Substitutions in a nanobody designed against a Lactococcus garvieae protein

The starting design is a 119-residue nanobody (VHH) that sits against a largely helical face of its target, an ArsC/Spx/MgsR family protein from Lactococcus garvieae. All structures and binding outcomes here are computed, not measured.

Target sequence: MIYIYCDKSDNRFQKSVVWLQDHKLDFSIINPRSITTDLIFQALRVSENGFDDLLIPFEKMSSEKKEIYQFFCDDSMPVSTLLSVLRYTPMLMKSPMIFDDKNLMTGFDEYEIRKFLPRAYRELTRFR

Starting nanobody: QVQLQESGGGLVQSGGSLRLSCAASRNAFGLYVFGWYRQAPGNQRELVASILGTTITNYVDSVKGRFTISRDIAENTVYLQMNSLNPEDTAVYYCKGFDEDDGEVNSYWGKGTQVTVSS

Backbone model:
């Protein structure tokens, strides 16, 4: 199952949805109210660099987001605690965030999103 | 339009206790992150404690074990229970609330309440 997490319907989210629809891929839309610790953990498991791939870079956060991050996000914090914090402060995460059981993409990139295609589908569409 | 009003400050002897309250206006039901800050004369305002929802809390080292932050959603009020007070805790205490709208975060300050701890 492909999941798209977004905090708002912006151009990158819309491009992602249109692209997946055009390629006949099933997906589920996740918003701040429906995101769960299990879904965040699923994205974490397929990330290359852990939470750094999920979180907005600290230097790019607004001052209020930095303050919330500093309240609750500590290097000594257990992973389960940080997942719970992010469940209730999902605005600290990158958006859109697209993932399945193997891959993660944050934002929209027309080349990176192709990793969600089945291999056989990609080979057939490329030769036709 | 979000308004935060602190109360419960006052004069207390060293070793005593106070409970501060921060009442949020009715249009502030979307606020779910709060912090208590304090500012002593001549110093910068500093964080004391923070709460997410009703259960996830954090404290600065100087108040751990002495102060407890809590929230009553029904009363739309955040509390700071301050025990074992000492003169170094003398400050104006401010609450700060945070809300989220479309992935953006805004914050709001209360007007402050004076806490004075005598020796």
């Amino acid at each position: 199952m492909i999941y798209i997490y977004c905090d708002k319907s912006d151009n990158r989210f819309q491009k992602s949805v249109v692209w997946l629809q055009d390629h006949k891929l099933d997906f589920s839309i996740i918003n701040p109210r429906s995101i769960t610790t299990d879904l965040i953990f699923q994205a974490l498991r397929v990330s290359e660099n852990g939470f750094d791939d999920l979180l907005i870079p600290f230097e790019k956060m607004s001052s209020e987001k930095k303050e919330i991050y500093q309240f609750f996000c500590d290097d000594s914090m257990p992973v389960s605690t940080l997942l719970s914090v992010l469940r209730y402060t999902p605005m600290l995460m990158k958006s859109p965030m697209i993932f399945d059981d193997k891959n993660l993409m944050t934002g929209f990139d027309e080349y990176e999103i192709r990793k969600f295609l089945p291999r056989a589908y990609r080979e057939l569409t490329r030769f036709r | 339009q979000v308004q935060l009003q602190e109360s419960g400050g006052g004069l207390v002897q060293s070793g005593g206790s106070l409970r501060l309250s921060c009442a949020a206006s009715r249009n502030a039901f979307g606020l779910y992150v709060f912090g208590w800050y304090r500012q002593a004369p001549g110093n910068q305002r500093e964080l004391v404690a923070s709460i997410l929802g009703t259960t996830i809390t954090n404290y600065v080292d100087s108040v751990k074990g002495r102060f407890t932050i809590s929230r009553d959603i029904a009363e739309n009020t955040v509390y700071l229970q301050m025990n074992s007070l000492n003169p170094e805790d003398t400050a104006v205490y401010y609450c700060k609330g945070f809300d989220e709208d479309d992935g953006e975060v805004n914050s709001y300050w209360g007007k402050g309440t004076q806490v004075t701890v005598s020796s």

Residues are numbered sequentially along each chain, not by an antibody scheme. The target offers a hydrophobic patch, made of I68, F71, F72, V85, Y88 and M91, beside the charged E64, K65 and E67. The nanobody covers the patch with Y32 and V33 of CDR1, S50, L52 and I56 of CDR2, and framework residues Y37 and L47. Its N58 hydrogen bonds to the backbone of target F71. In CDR3, F98 and V105 lie against the helix bearing target I68, and E100 meets target M91. Nanobody Y37, K96, G103 and S107 make polar contacts with the charged residues.

Every substitution is in the nanobody. Each mutant is made from, and compared with, the parent sequence, meaning the best design so far.

Problem: What does V105S/S107Y do in CDR3?

Solution: It is predicted to weaken binding. V105 rests against target E64, K65, I68 and M91, whereas the smaller, polar serine holds no steady contact. Y107 leans on target E64 but gives up the serine's hydrogen bond, and the nanobody shifts. Either loss could be responsible.

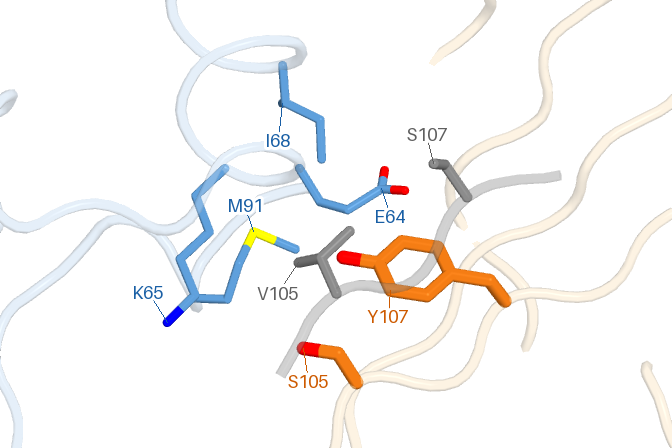
V105S/S107Y near target E64, K65, I68 and M91, with old side chains gray, new ones orange and target residues blue. Each close-up shows one of several predicted models, with close polar atoms joined by dashes; the text counts only contacts that most of the models share.

Problem: How does L52R in CDR2 fare?

Solution: Predicted binding weakens sharply. L52 nestles among target F72, V85, Y88 and T89, and with arginine the complex cannot be modelled reliably. A long, charged side chain probably suits these mostly nonpolar surroundings poorly.

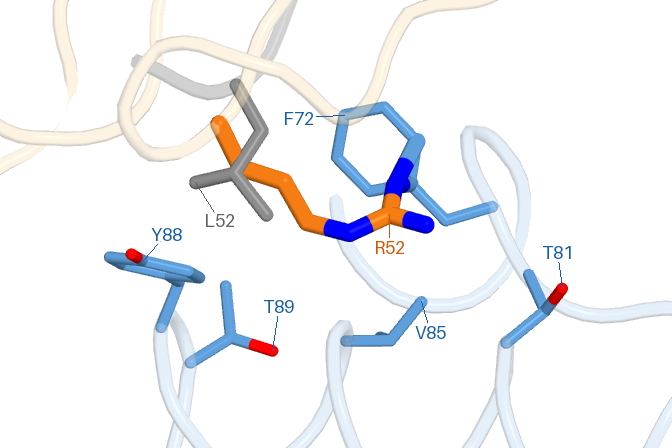
L52R with target F72, V85, Y88 and T89.

Problem: What follows from Y32M/S50G/L52K, across CDR1 and CDR2?

Solution: This mutant is predicted to weaken binding greatly. M32 lacks the tyrosine's contact with target M91, and G50 only grazes target F71 and F72. K52 hydrogen bonds to the backbone of target Y88 but loses V85. The result fits a dislike of positive charge at 52, though the other losses may contribute.

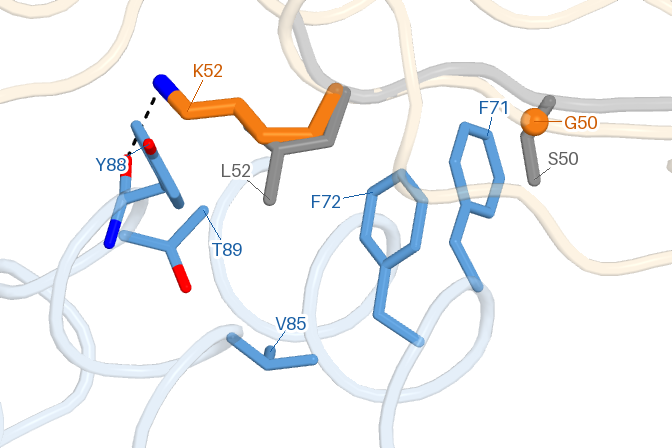
L52K and S50G with target F71, F72, V85, Y88 and T89.

Problem: What happens with S50Y/D102P, in CDR2 and CDR3?

Solution: The pair is predicted to weaken binding. Y50 keeps target F71 and F72 and adds a hydrogen bond to E67, but the nanobody moves and its V33 loses target I68, F71 and F72. The ring may crowd its neighbor off the patch. Position 102 only brushes the target, before and after.

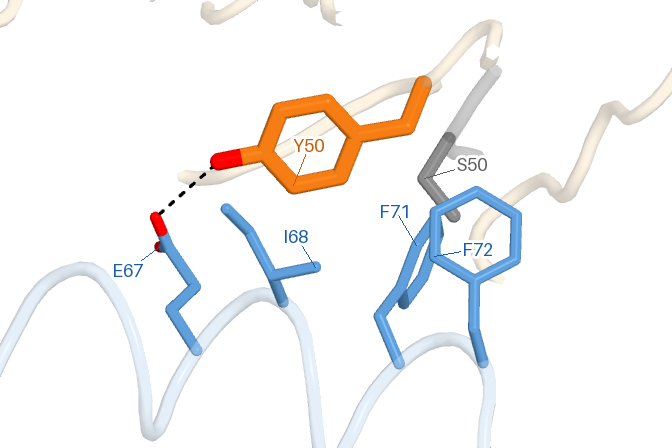
S50Y with target E67, I68, F71 and F72.

Problem: How does E100K/S107N in CDR3 compare?

Solution: Modelled binding weakens. K100 still meets target M91, and N107 still hydrogen bonds to target E64, so these contacts do not explain the result. Packing does loosen elsewhere, at nanobody V33, K96 and F98.

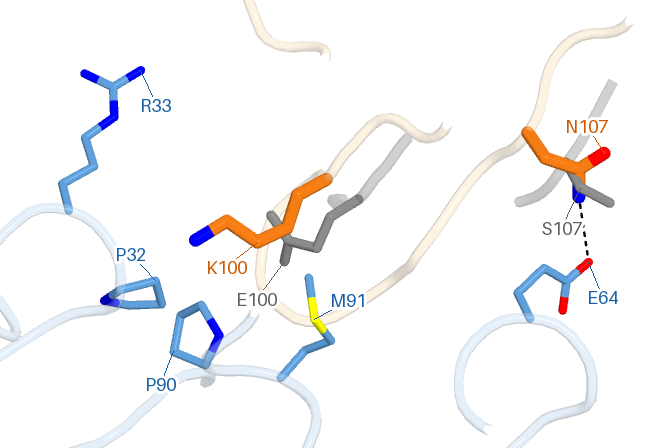
E100K/S107N with target P32, R33, E64, P90 and M91.

Problem: What is the effect of I56L in CDR2?

Solution: Predicted binding stays about the same. Leucine keeps target F72 but lets go of S84 and V85, while nanobody L52 loses target T89. Those contacts appear dispensable. The parent sequence is retained.

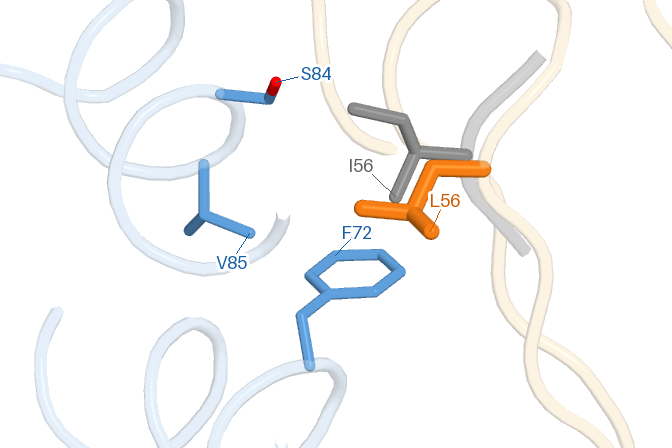
I56L with target F72, S84 and V85.

Problem: What comes of N58D/F98Y/E100P, in CDR2 and CDR3?

Solution: A large weakening of binding is predicted. No trustworthy placement emerges, so the new contacts are unknown. Aspartate lacks the amide with which N58 can donate a hydrogen bond to the target F71 backbone, and proline may distort CDR3, but no single cause is isolated.

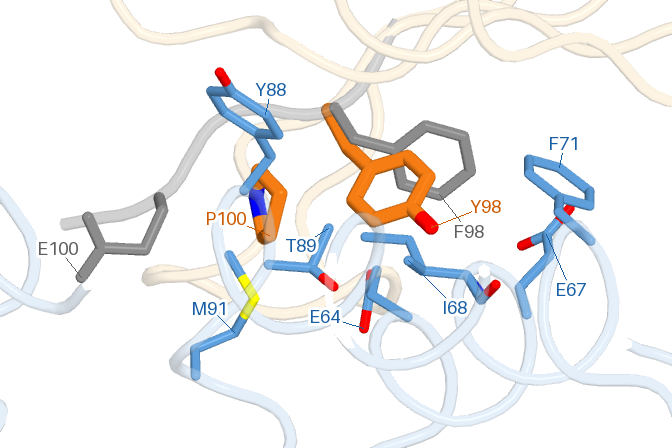
F98Y and E100P, laid onto the parent's pose, with target E64, E67, I68, F71 and M91.

Problem: How does V33P/K96P, in CDR1 and CDR3, perform?

Solution: It is predicted to weaken binding severely. The model cannot settle on a complex. In the parent sequence, V33 touches target I68, F71 and F72, and K96 forms a salt bridge with target E67. Proline cannot make that bridge, and may also disrupt the backbone supporting both loops.

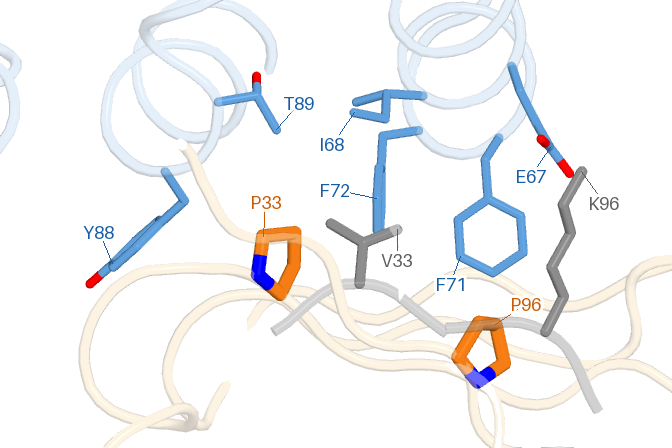
V33P/K96P with target E67, I68, F71 and F72.

Problem: What does T54P/N58V/D101V do in CDR2 and CDR3?

Solution: It is predicted to strengthen binding, and becomes the parent sequence. V58 trades a backbone hydrogen bond for nonpolar contact with target F71 and F72, a plausible match for two aromatic rings. P54 reaches target Y88, which threonine did not, while position 101 stays clear of the target. Nanobody L31 and Y32 gain contacts, and V33 and I56 lose some. The credit cannot be divided among the substitutions.

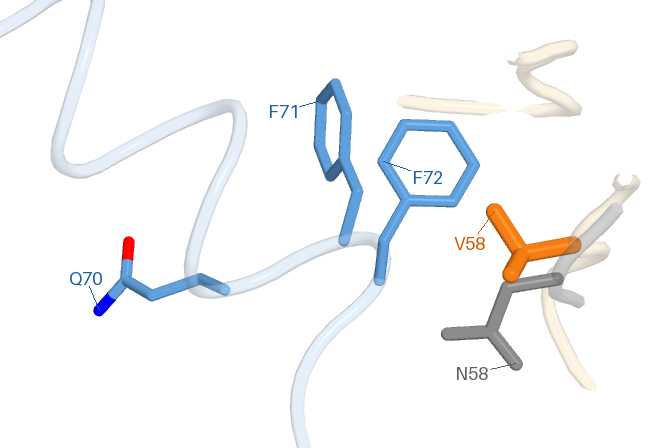
N58V with target Q70, F71 and F72.

Problem: What does V33M in CDR1 change?

Solution: Predicted binding is essentially unchanged, and the parent sequence stays. Valine now touches only target I68, and the longer methionine adds F71 and F72. Nanobody L31 loses target M91 and S50 loses target F71, which may offset the gain.

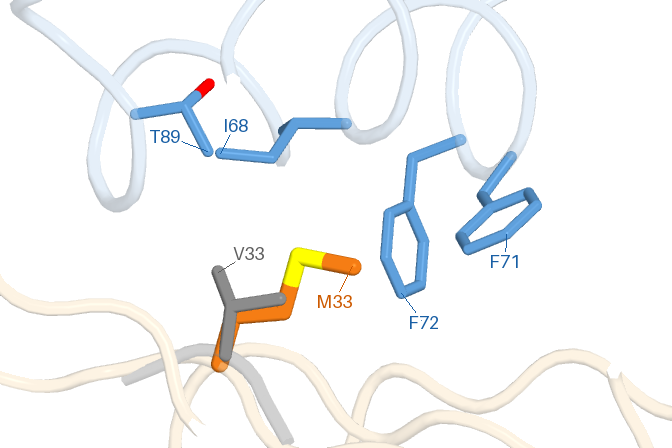
V33M with target I68, F71, F72 and T89.

Problem: How does G53L/T57L/V101Y, in CDR2 and CDR3, turn out?

Solution: The prediction shows no real change in binding, so none is kept. L53 settles against target Y88, but nanobody Y32 and P54 leave that residue. L57 just brushes target F72, and Y101 finds no steady partner. The added bulk seems mainly to redistribute contacts.

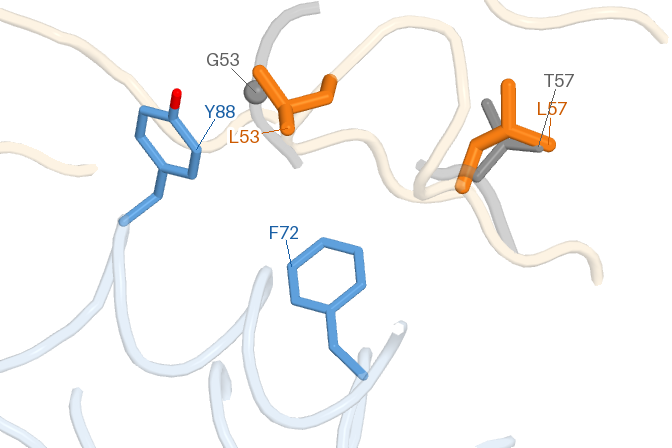
G53L and T57L with target F72 and Y88, the parent laid onto the new pose.

Problem: What results from S50G/F98V/G103I, in CDR2 and CDR3?

Solution: These substitutions are predicted to weaken binding. F98 spans target E64, E67 and I68, and valine seems too short to reach them. I103 loses the glycine's backbone hydrogen bond to target K65, and G50 loses target F71. A new salt bridge from nanobody K96 to target E64 evidently does not compensate.

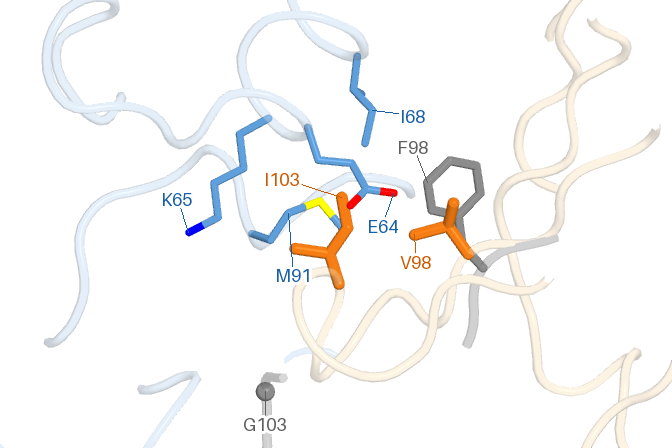
G103I and F98V with target E64, K65, I68 and M91, the parent laid onto the new pose.

Problem: What about V33F/G103Y/S107R, in CDR1 and CDR3?

Solution: Binding is predicted to weaken markedly. F33 meets target F71 and F72 but leaves I68. Y103 lies against target D7, K8 and P32 instead of hydrogen bonding to K65, and R107 rests against target E64. Both substitutions at 103 lose the same bond, suggesting that glycine suits this spot, though neither is tested alone.

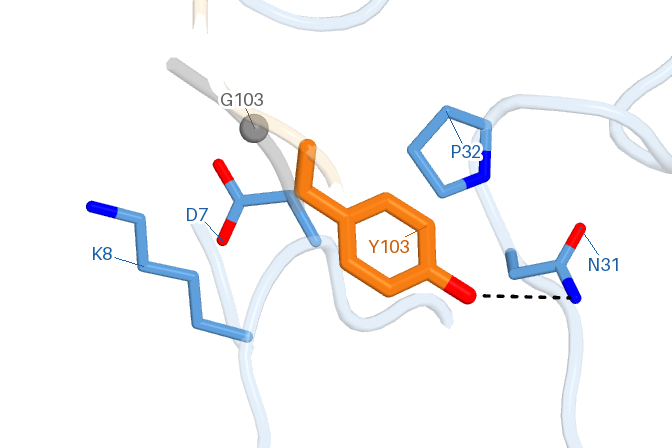
G103Y with target D7, K8, N31 and P32, the parent laid onto the new pose.

Problem: What does Y32F do in CDR1?

Solution: This substitution is predicted to strengthen binding and is carried forward. Tyrosine lies against target Y88, whereas phenylalanine contacts target I68 and M91. Without its hydroxyl, the ring probably sits more easily between these nonpolar side chains. Nanobody V33 also regains target F72, and F98 regains target F71.

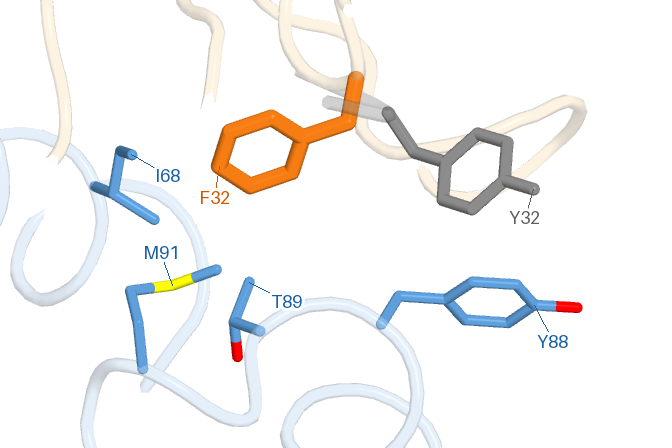
Y32F with target I68, Y88, T89 and M91.

Problem: How does P54G/E100S, in CDR2 and CDR3, compare?

Solution: The pair is predicted to strengthen binding, giving a new parent sequence. P54 has by now lost its steady contact, and glycine makes none. S100 only skims target M91, which glutamate lay against. The contacts do not explain the gain, though removing a charge beside the hydrophobic patch or freeing CDR2 might help.

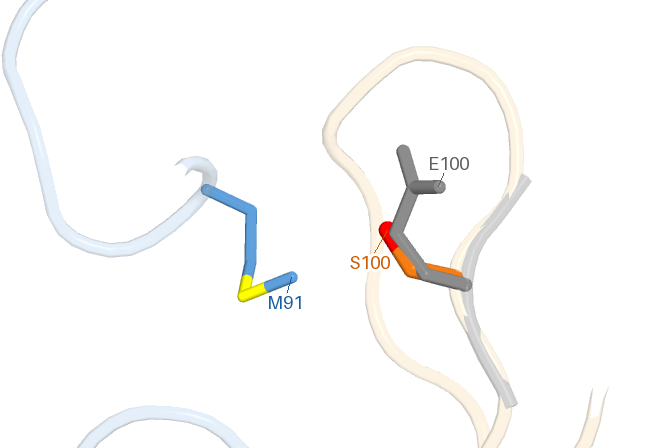
E100S with target M91.

Problem: What is the effect of F98Y alone in CDR3?

Solution: Predicted binding holds level, and phenylalanine stays. Tyrosine keeps target E64, I68 and F71 and hydrogen bonds to E67, but nanobody Y37 loses its own bond to that glutamate. One bond apparently replaces another. This suggests that F98Y was not the main problem in N58D/F98Y/E100P, although the parent differs.

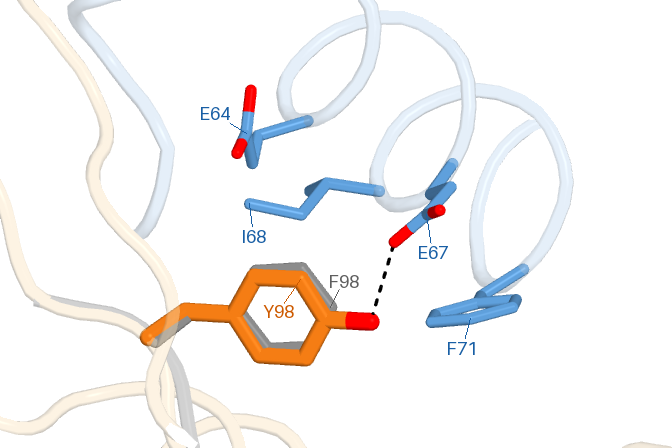
F98Y with target E64, E67, I68 and F71.

Problem: What happens with F32Y/V58N/S100E, one substitution in each CDR?

Solution: Together they are predicted to weaken binding greatly. All three restore starting residues. Y32 keeps target M91 but loses I68, N58 swaps packing against target F71 for the backbone hydrogen bond, and E100 returns to target M91. The contact changes are modest for such a drop, but the result fits a patch that prefers less polar partners.

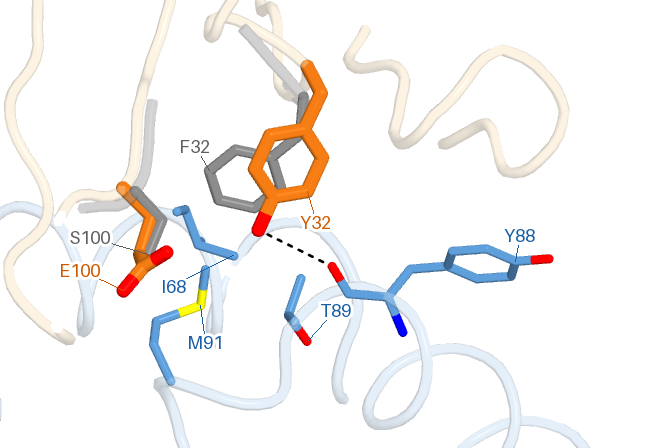
F32Y and S100E with target I68, Y88, T89 and M91.

Problem: How does V33M fare in the current parent sequence?

Solution: It again leaves predicted binding about the same and is not kept. Methionine adds target F71 to valine's I68 and F72, while nanobody F98 loses target E64 and I68. As before, a gain at 33 seems to come at a neighbor's expense.

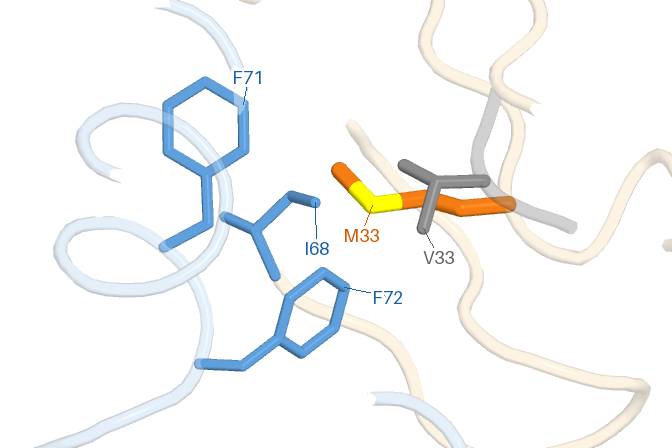
V33M with target I68, F71 and F72.

The best design overall differs from the start by Y32F/T54G/N58V/E100S/D101V. It is predicted to bind far more strongly than the starting nanobody, and its interface is modelled with confidence.

Final nanobody: QVQLQESGGGLVQSGGSLRLSCAASRNAFGLFVFGWYRQAPGNQRELVASILGGTITVYVDSVKGRFTISRDIAENTVYLQMNSLNPEDTAVYYCKGFDSVDGEVNSYWGKGTQVTVSS

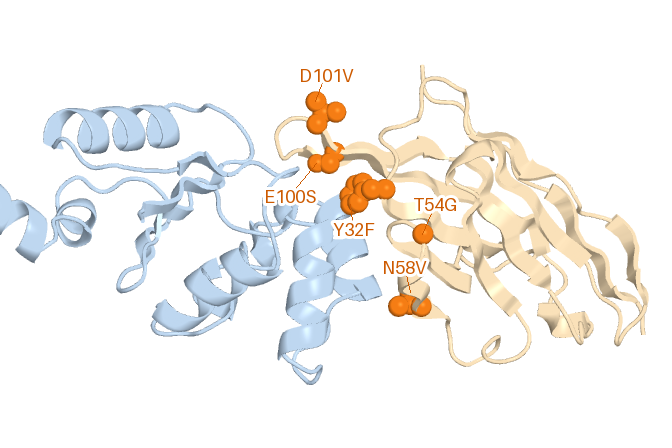
The whole final complex, with the target pale blue, the nanobody pale orange and side chains that differ from the start as orange spheres.

Against this target, the predictions favor close nonpolar coverage of the hydrophobic patch. In the nanobody, that means phenylalanine at 32 against target I68 and M91, and leucine at 52 among target F72, V85, Y88 and T89. Valine or methionine serves at 33, isoleucine or leucine at 56, and phenylalanine or tyrosine at 98. Valine at 58, over target F71 and F72, and serine at 100 are also favored, though each is tested only alongside other changes.

Around the patch, the favored designs keep nanobody Y37 and K96 paired with target E67, G103 with target K65, and S107 with target E64. They also keep L47 and S50 against target F71, and V105 against target I68 and M91. The clearest thing to avoid is positive charge at 52. Grouped substitutions also argue against proline at 33, 96 or 100, bulk at 103, glycine or tyrosine at 50, and smaller side chains at 98 or 105. Extra contacts alone do not reliably improve predicted binding, since neighboring residues often lose theirs.